The target was a Trm112 family protein from Nitrososphaerota: MNKKMIDMLVCPIDKQFPLELHEVKSKQEAILEGVLFCSKCSRFYPIIEEIPIMLPDELRDKKQDMDFLEKNKQKLPQKIIKDAKPWHL

The starting binder was an antibody Fv, made of heavy chain (HC) and light chain (LC) variable domains: VH: EVQLQQSGAELARPGASVKLSCKASGYTFTNALIQWVKQRPGQGLEWIGAINPAYGVTRYIQNFKGKATLTADKSSSTAYMQLSSLASEDSAVYYCARINYYDDGFYADYWGQGTSVTVSS VL: DIVMTQSPASLSMAIGEKVTIRCITSTDISKDLNWYQQKPGEPPKLLISEATKLQPGVPSRFSSSGYGTDFVFTIENMLSEDVADYYCLQDKTIPFTFGGGTKLEIK

Computed backbone of the complex, before any changes:
């Protein structure tokens, strides 16, 4: 995902803008891994292989999301790792 | 192959509205942005705004707020621009273009052929 | 909004000469500048993205350099097919903004 996309994204649940962008792995302006975080509902949306996974809770893959959080727990804020929705570590 | 097919030329009276279409094919419509650009005869390019078809998010340059309204229909893979309260300065060619954001880039890679709008009394 | 000052507004060059077009921005846009070519009756065509990245199929006689606020577009060895209008565009911040354009003609 190019980081300029942040200006064209809203939370898919509550339409909150802007979303917080937390980069984990980037190459120049391309974000390979990271998190889009909604400050209104506290949901996180992982970016995996440049693809933001911006889906409603019922379409999310819990195992994939939990593995992502575990892999990146040293690089992400505690409000995401310990407190985010739909699930956290 | 990616294509953007724009609607045909429009002739309108002052104060009317027109709705231009931009039908996308050859890619997943919700995976790119659509921007719109104005060019008056013999003049330069003016950026109007953009839409994210996935969520309906729109952004406009100040001069086109209230003038242009961008929408998208996911079921038909078509972006629209409505121009309201038409005046002679709205006579122009209007282009739609796709902005790719999944590669290491953020630029308009494919353009429609343009739609001519003529406003006359 | 970011103001793009493009110069010159028009330019007449002989075949084989070097073309130079400049774009100056009102604020630091890092490398977020694109160059477009537009021939009569055609939509704009992207030549260069990210200030220096030549698009596939664009001849190597086209190049661009710059970072921040001062950008230069160059055509080495102008050809008759290079007669067109040229525009810079910043894509650092929405709303995007175009330069005023440069009309390139054969002398």
């Amino acid at each position: 995902m190019n980081k300029k996309m942040i200006d064209m994204l809203v939370c898919p649940i509550d339409k909150q803008f802007p979303l917080e962008l937390h980069e984990v792995k980037s190459k120049q302006e391309a974000i390979l891994e990271g998190v889009l975080f909604c400050s209104k509902c506290s949901r996180f949306y992982p970016i995996i292989e440049e693809i933001p996974i911006m889906l409603p809770d019922e379409l999310r893959d819990k195992k994939q999301d939990m593995d992502f959080l575990e892999k990146n727990k040293q690089k992400l804020p505690q409000k995401i790792i310990k407190d985010a929705k739909p699930w956290h570590l | 192959e990616v294509q953007l097919q724009q609607s045909g030329a429009e002739l309108a009276r002052p104060g009317a509205s027109v709705k231009l279409s931009c039908k996308a094919s050859g890619y997943t419509f919700t995976n790119a942005l659509i921007q719109w650009v104005k060019q008056r005869p013999g003049q330069g390019l003016e950026w109007i705004g953009a839409i994210n078809p996935a969520y309906g998010v729109t952004r406009y340059i100040q001069n086109f707020k209230g003038k242009a309204t961008l929408t998208a229909d996911k079921s038909s893979s078509t972006a629209y621009m409505q121009l309201s309260s038409l005046a002679s300065e709205d006579s122009a060619v209007y282009y739609c273009a796709r902005i790719n954001y999944y590669d290491d880039g953020f630029y308009a890679d494919y353009w429609g052929q343009g739609t001519s709008v003529t406003v006359s009394s | 909004d970011i103001v793009m000052t493009q110069s010159p507004a028009s330019l007449s060059m002989a075949i084989g000469e070097k073309v130079t077009i400049r774009c100056i921005t009102s604020t630091d846009i890092s490398k977020d500048l694109n160059w477009y070519q537009q021939k009569p009756g055609e939509p704009p065509k992207l030549l260069i993205s990210e200030a220096t990245k030549l698009q596939p199929g664009v001849p190597s006689r086209f190049s661009s350099s710059g970072y921040g606020t001062d950008f230069v577009f160059t055509i080495e060895n102008m050809l008759s097919e290079d007669v067109a209008d040229y525009y810079c565009l910043q894509d650092k911040t929405i709303p995007f903004t175009f330069g005023g354009g440069t009309k390139l003609e054969i002398k």

The site centred on the target's helical residues K4, M5, D7 and M8. Loops added the nonpolar L9, V10, F17, I51 and M54 and the polar N2, E29 and E50. Binder residues are marked HC or LC, unmarked residues belong to the target, and numbering is sequential along each chain. However plausible, all structures and binding effects here were predicted, not measured.

The first mutant was HC D104->F + HC F106->N. The aspartate had only grazed K27 through A30, while the phenylalanine lay against N2, K4 and M5. Predicted binding was much weaker than for the starting design, which was kept. No reliable pose emerged, but removing a large ring from the helix was a plausible cause.

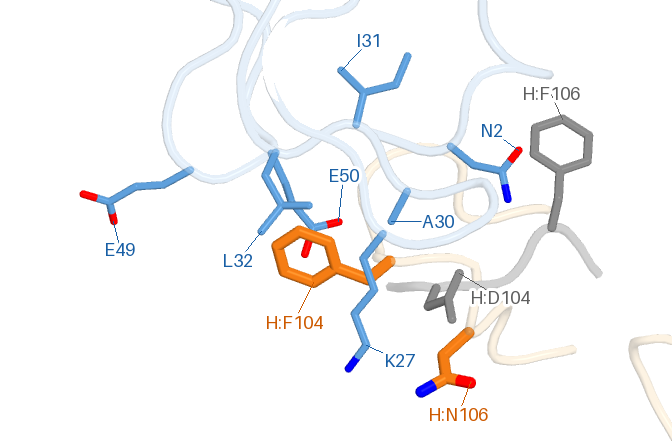
HC D104->F + HC F106->N laid onto the earlier design's pose near N2, K27, A30 and E50, with old side chains gray, new ones orange and target residues blue. Throughout, dashed lines are the polar contacts of just the one model drawn; the description keeps to bonds found in a majority of the models.

HC V57->Y + LC D91->Q replaced a valine touching M8 and V10 and an aspartate that held K4 by a salt bridge and a backbone hydrogen bond. The pair was expected to hurt badly, and the complex could not be modelled with confidence. Neutral glutamine cannot form a salt bridge, which may have contributed.

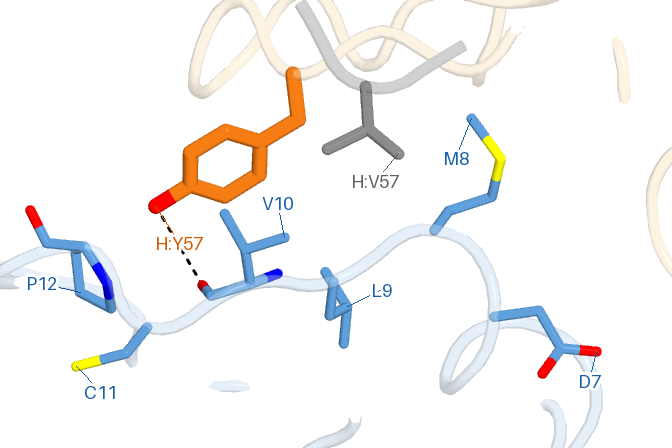
HC V57->Y beside M8, L9 and V10.

In HC Y55->Q + HC D104->R, the tyrosine had rested on L9 and M54, and the aspartate had been hardly engaged. Predicted binding was stronger, making this the best design so far. The glutamine touched L9 and V10 and hydrogen-bonded to the V10 backbone, while the arginine's backbone bonded to N2. Either new bond could have helped; a glutamine amide is well suited to pairing with exposed loop backbone.

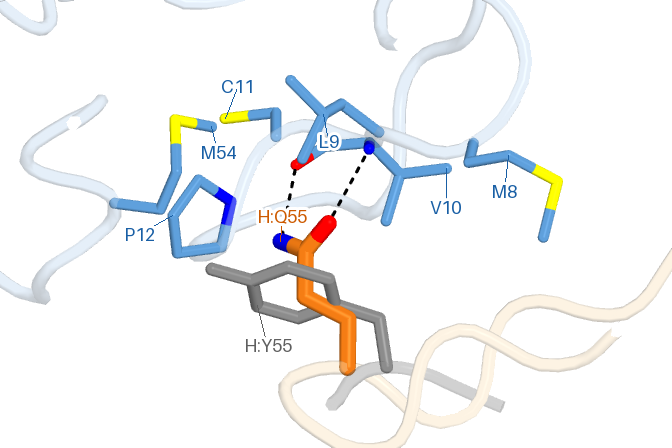
HC Y55->Q with L9, V10 and M54.

From that design came HC Q55->F + HC G105->L, altering the glutamine at V10 and a glycine whose backbone bonded to N2. Predicted binding fell sharply. The phenylalanine lay on L9 and M54, and the leucine scarcely reached N2. Losing both hydrogen bonds probably outweighed a new one from the HC R104 backbone to E50.

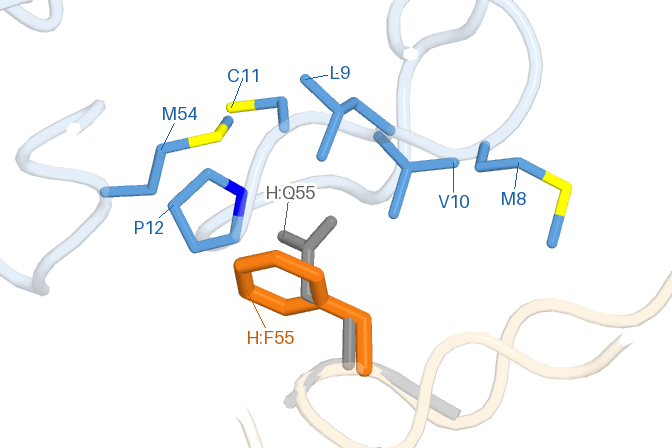
HC Q55->F near L9, V10 and M54.

HC Q55->Y + HC Y101->F changed the same glutamine and a tyrosine that touched M5 and paired backbone to backbone with N2. These substitutions were expected to hurt greatly. Without a dependable pose, the loss of the amide could not be separated from that of the hydroxyl.

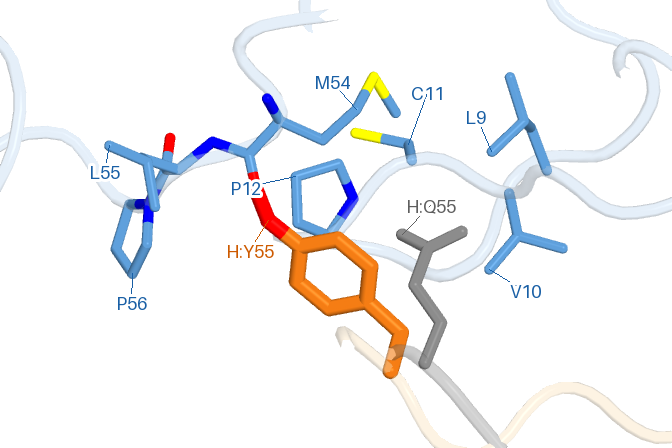
HC Q55->Y alongside L9, V10, P12 and M54.

Next was HC V57->I + HC Y102->H, where the valine had contacted M8 and V10 and the tyrosine had brushed E50. Predicted binding was weaker. The histidine reached I51, but the isoleucine retained only V10, suggesting that contact with M8 was worth preserving.

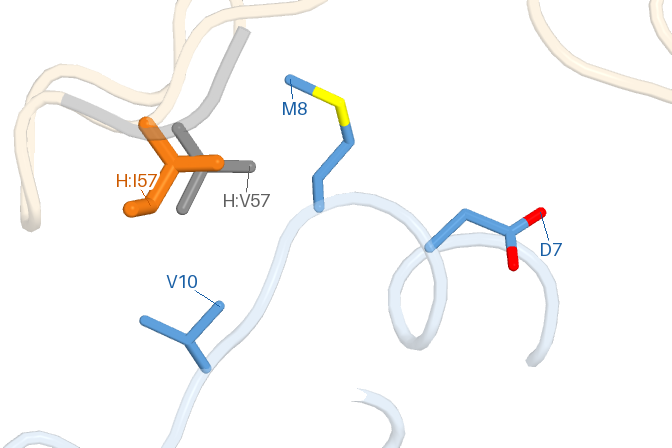
HC V57->I with D7, M8 and V10.

HC Q55->D + LC D91->L exchanged the glutamine bonded to V10 and the aspartate paired with K4. The result was far weaker predicted binding and no trustworthy pose. Both changes were chemically suspect: a charged aspartate side chain cannot donate a hydrogen bond, and leucine offers nothing to a lysine's charge.

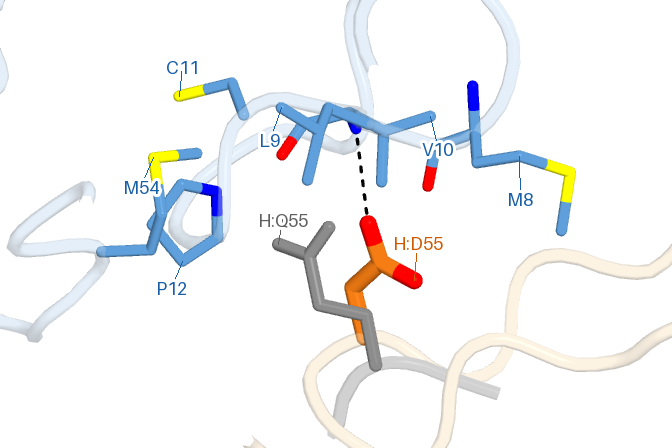
HC Q55->D next to L9 and V10.

HC N31->R + HC Q55->Y + HC R104->T + HC G105->P involved an asparagine with no steady contact, the glutamine at V10, and two residues whose backbones bonded to N2. Together they were expected to hurt. The new arginine reached I51, and the tyrosine touched L9 and M54, bonding to the latter's backbone. Threonine and proline only skimmed N2, however, so the gains apparently failed to repay the bonds lost at N2 and V10.

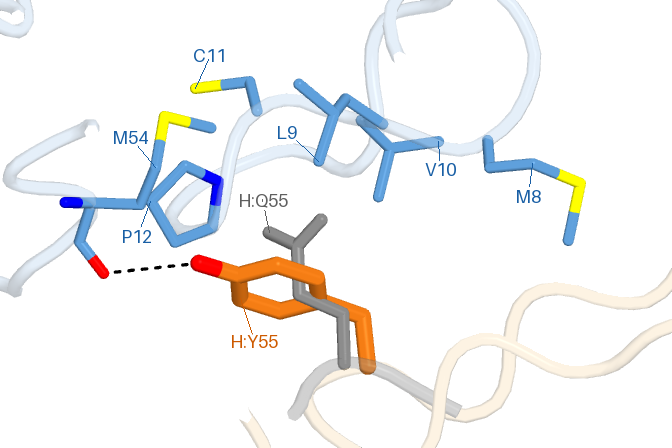
HC Q55->Y among L9, V10 and M54.

In HC Q55->Y + HC F106->A, the original side chains had covered L9 and V10, and N2, K4 and M5, respectively. Predicted binding dropped steeply. Although the tyrosine spread across L9, V10, P12 and M54, the alanine hardly met N2 and K4. A methyl group was probably too small to stand in for the ring against the helix.

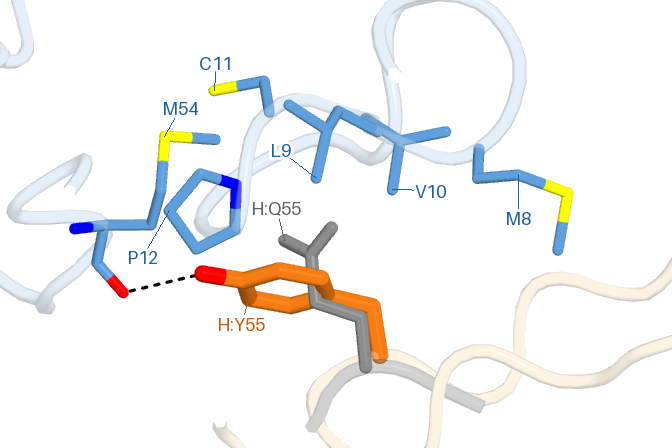
HC Q55->Y with L9, V10, P12 and M54.

HC Q55->F + HC F106->K altered those same loop and helix contacts. This mutant was also expected to hurt severely, and its placement was uncertain. A lysine near K4 could have introduced charge repulsion as well as sacrificing nonpolar packing.

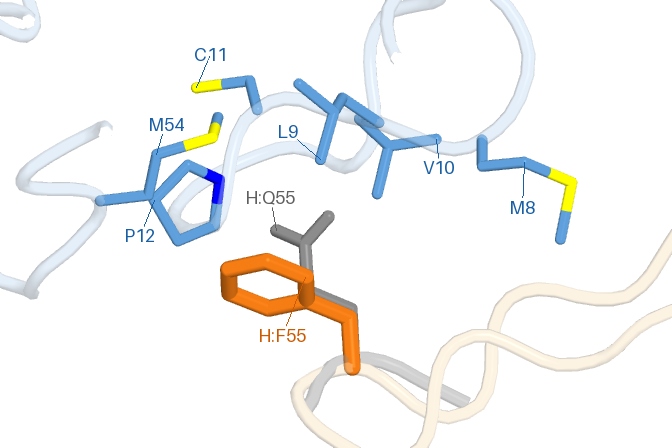
HC Q55->F beside the M8 to P12 segment and M54.

HC Q55->W + HC Y101->Q + HC Y102->N + HC F106->E replaced the glutamine at V10 and three aromatic residues, which had touched N2 and M5, the edge of E50, and N2, K4 and M5, in turn. Predicted binding was much weaker. With no credible pose and so many changes, no single cause could be assigned.

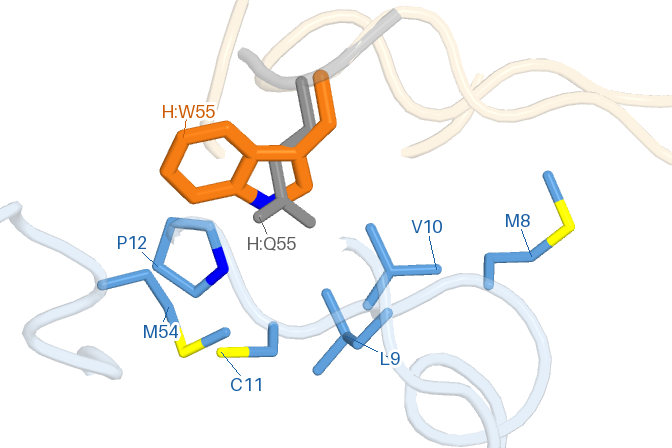
HC Q55->W near L9, V10 and M54.

HC V57->F + HC Y101->N changed the valine on M8 and V10 and the tyrosine at N2 and M5. Predicted binding was much stronger, and the mutant became the best design so far. The phenylalanine spanned M8, L9, V10 and F17, while the asparagine still touched M5 but lacked the backbone bond to N2. Broader coverage of the nonpolar patch was a likely reason, though neither substitution was tested alone. Tyrosine at HC position 57 had fared poorly, but it carried a hydroxyl and had come with the loss of LC D91.

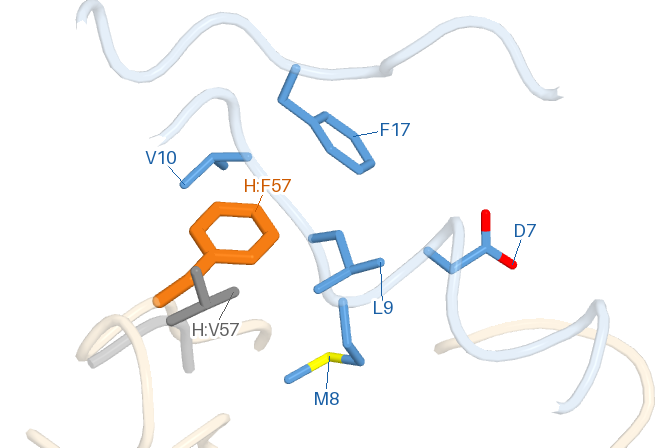
HC V57->F with M8, L9, V10 and F17.

On this background came HC L33->M + HC N52->Y + HC D103->S + HC R104->E. The leucine had touched M5 and M8, the asparagine had bonded to the M8 backbone, the aspartate had grazed N2, A30 and E50, and the arginine had sat near the like-charged K27. The set was expected to hurt considerably. Methionine kept the leucine's contacts, the serine and glutamate backbones bonded to N2, and the glutamate met Q28. The tyrosine, however, traded the M8 bond for contact with M5 and L9, while HC Q55 lost its packing on L9 and V10 and HC F57 lost F17. The bulky ring may have displaced its neighbours.

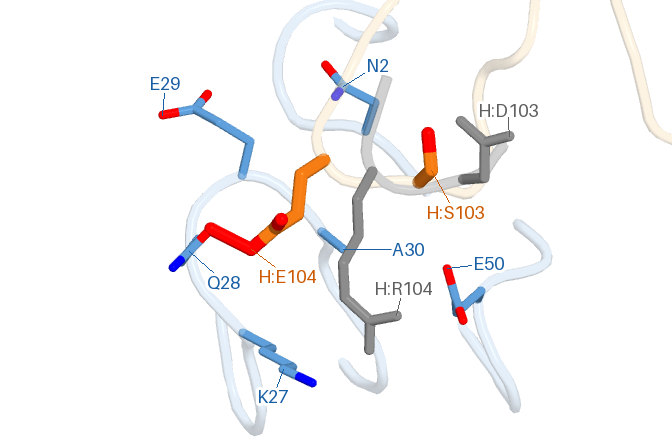
HC R104->E + HC D103->S near N2, K27, Q28 and E50.

In HC N31->R + HC L33->V + LC T93->S + LC F96->Y, only the leucine had made steady contacts, with M5 and M8. This combination was expected to help and was carried forward as the best design so far. The arginine lay against I51, the valine retained both methionines, and neither new LC residue engaged the target steadily. Elsewhere, HC N52 gained packing on M8, and HC N101 and HC R104 gained hydrogen bonds to N2. The smaller valine perhaps let the loops settle closer, although its share of the gain was not isolated.

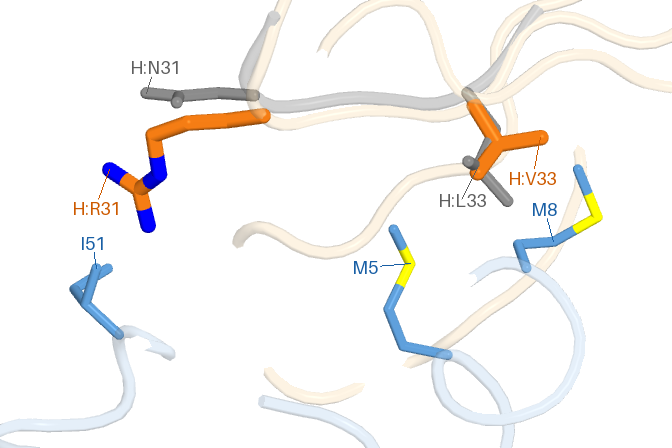
HC L33->V + HC N31->R with M5, M8 and I51.

HC F57->L + HC F106->I exchanged two rings, one covering M8, L9, V10 and F17 and the other N2, K4 and M5. Predicted binding weakened greatly. The leucine missed F17 and the isoleucine made no lasting contact. The bonds from HC N101 and HC R104 to N2 disappeared, and LC E50 approached the like-charged E29. Hydrophobicity alone seemed insufficient without the reach and flat shape of the rings.

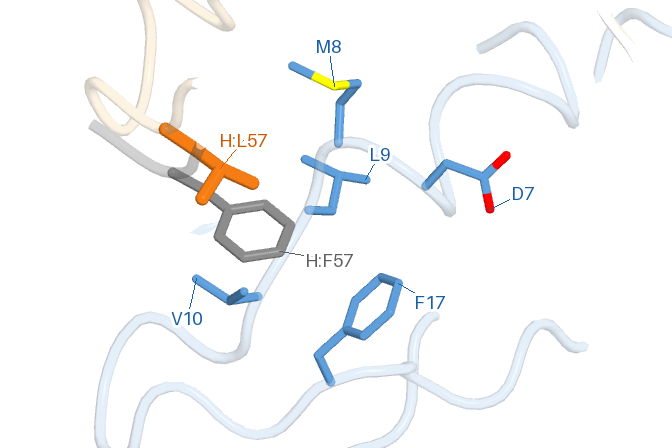
HC F57->L beside M8, L9, V10 and F17.

HC N101->K + HC R104->K replaced two hydrogen-bond partners of N2. In the best design so far, the arginine also touched A30 and formed a salt bridge with E50. The pair was expected to hurt. HC K101 rested on M5, HC K104 had no stable contact, and HC F106 lost its backbone bond to K4, though LC K31 gained a salt bridge with E29. Keeping the positive charge was apparently not enough to preserve the polar network.

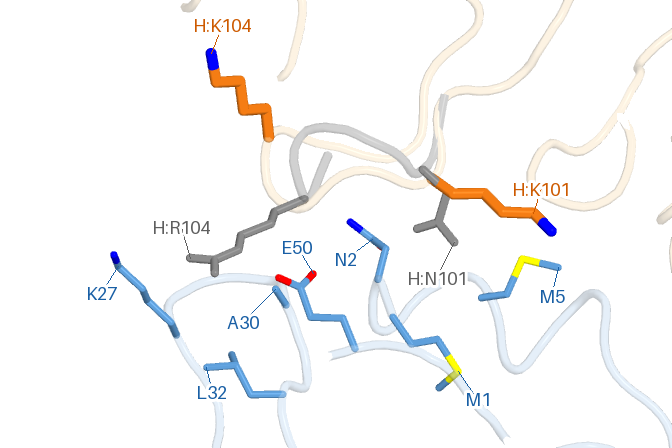
HC R104->K + HC N101->K among N2, M5, A30 and E50.

HC V33->L + HC F57->V restored two starting residues in place of the valine on M5 and M8 and the ring across the nonpolar patch. Predicted binding declined. The leucine touched both methionines, but the restored valine reached only M8 and V10. HC A50 lost M8, HC Q55 lost packing on V10, and HC R104 lost its bond to N2. This was consistent with the earlier readings of both positions, without distinguishing between them.

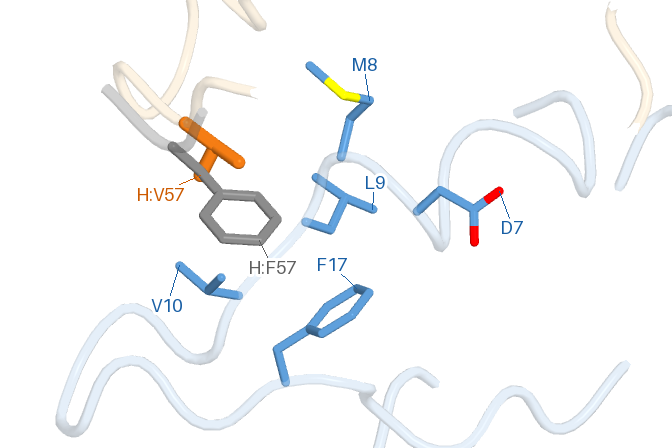
HC F57->V with M8, L9, V10 and F17.

HC V33->I + HC A50->Y enlarged the valine on M5 and M8 and an alanine that also touched M8. Much weaker binding was predicted. The isoleucine kept both contacts, and the tyrosine touched M8 and bonded to the D7 backbone. Yet HC R59 lost its own bond to D7, and both it and HC N52 lost packing on M8, which HC F106 now touched. Crowding around that methionine was the likely cost.

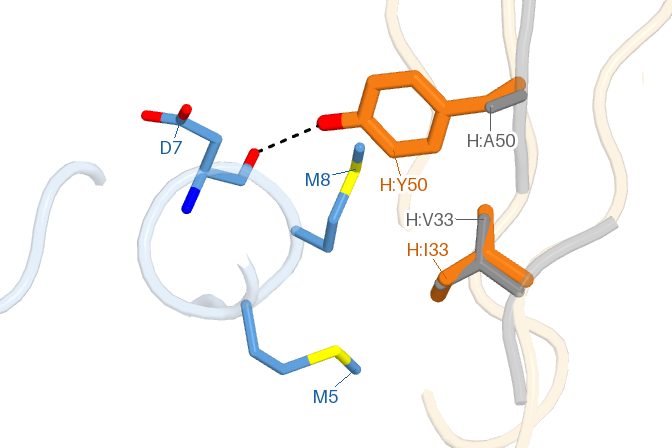
HC V33->I + HC A50->Y near M5, D7 and M8.

The best design overall therefore carried HC N31->R + HC L33->V + HC Y55->Q + HC V57->F + HC Y101->N + HC D104->R + LC T93->S + LC F96->Y. Its interface was confidently modelled, and its predicted binding was much stronger than at the start. Its sequence was: VH: EVQLQQSGAELARPGASVKLSCKASGYTFTRAVIQWVKQRPGQGLEWIGAINPAQGFTRYIQNFKGKATLTADKSSSTAYMQLSSLASEDSAVYYCARINNYDRGFYADYWGQGTSVTVSS VL: DIVMTQSPASLSMAIGEKVTIRCITSTDISKDLNWYQQKPGEPPKLLISEATKLQPGVPSRFSSSGYGTDFVFTIENMLSEDVADYYCLQDKSIPYTFGGGTKLEIK

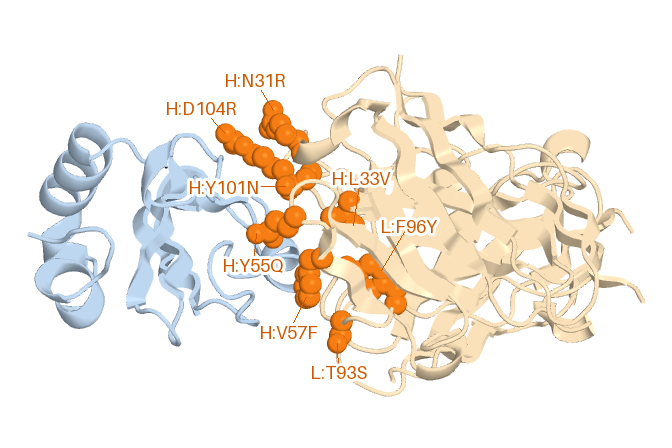
The whole final complex, with the target pale blue, the binder pale orange and side chains that differ from the start as orange spheres.

Because substitutions always came in groups, the preferences at single positions remained inferences. The predictions favored phenylalanine at HC 106, against N2, K4 and M5, and at HC 57, across M8, L9, V10 and F17. Around M8 they favored compact nonpolar residues, HC V33 and HC A50, supported by LC I94. Polar side chains secured the target's backbone: HC N52 at M8, HC Q55 at V10, HC R59 at D7 and HC N101 at N2. The acidic LC D32 and LC D91 paired with K4, HC R104 paired with E50, and HC R31 reached I51. The predictions disfavored every mutant that replaced HC F106 or HC Q55, removed the charge of LC D91, replaced HC G105 beside N2, or put a bulky ring at HC 50 or HC 52 next to M8.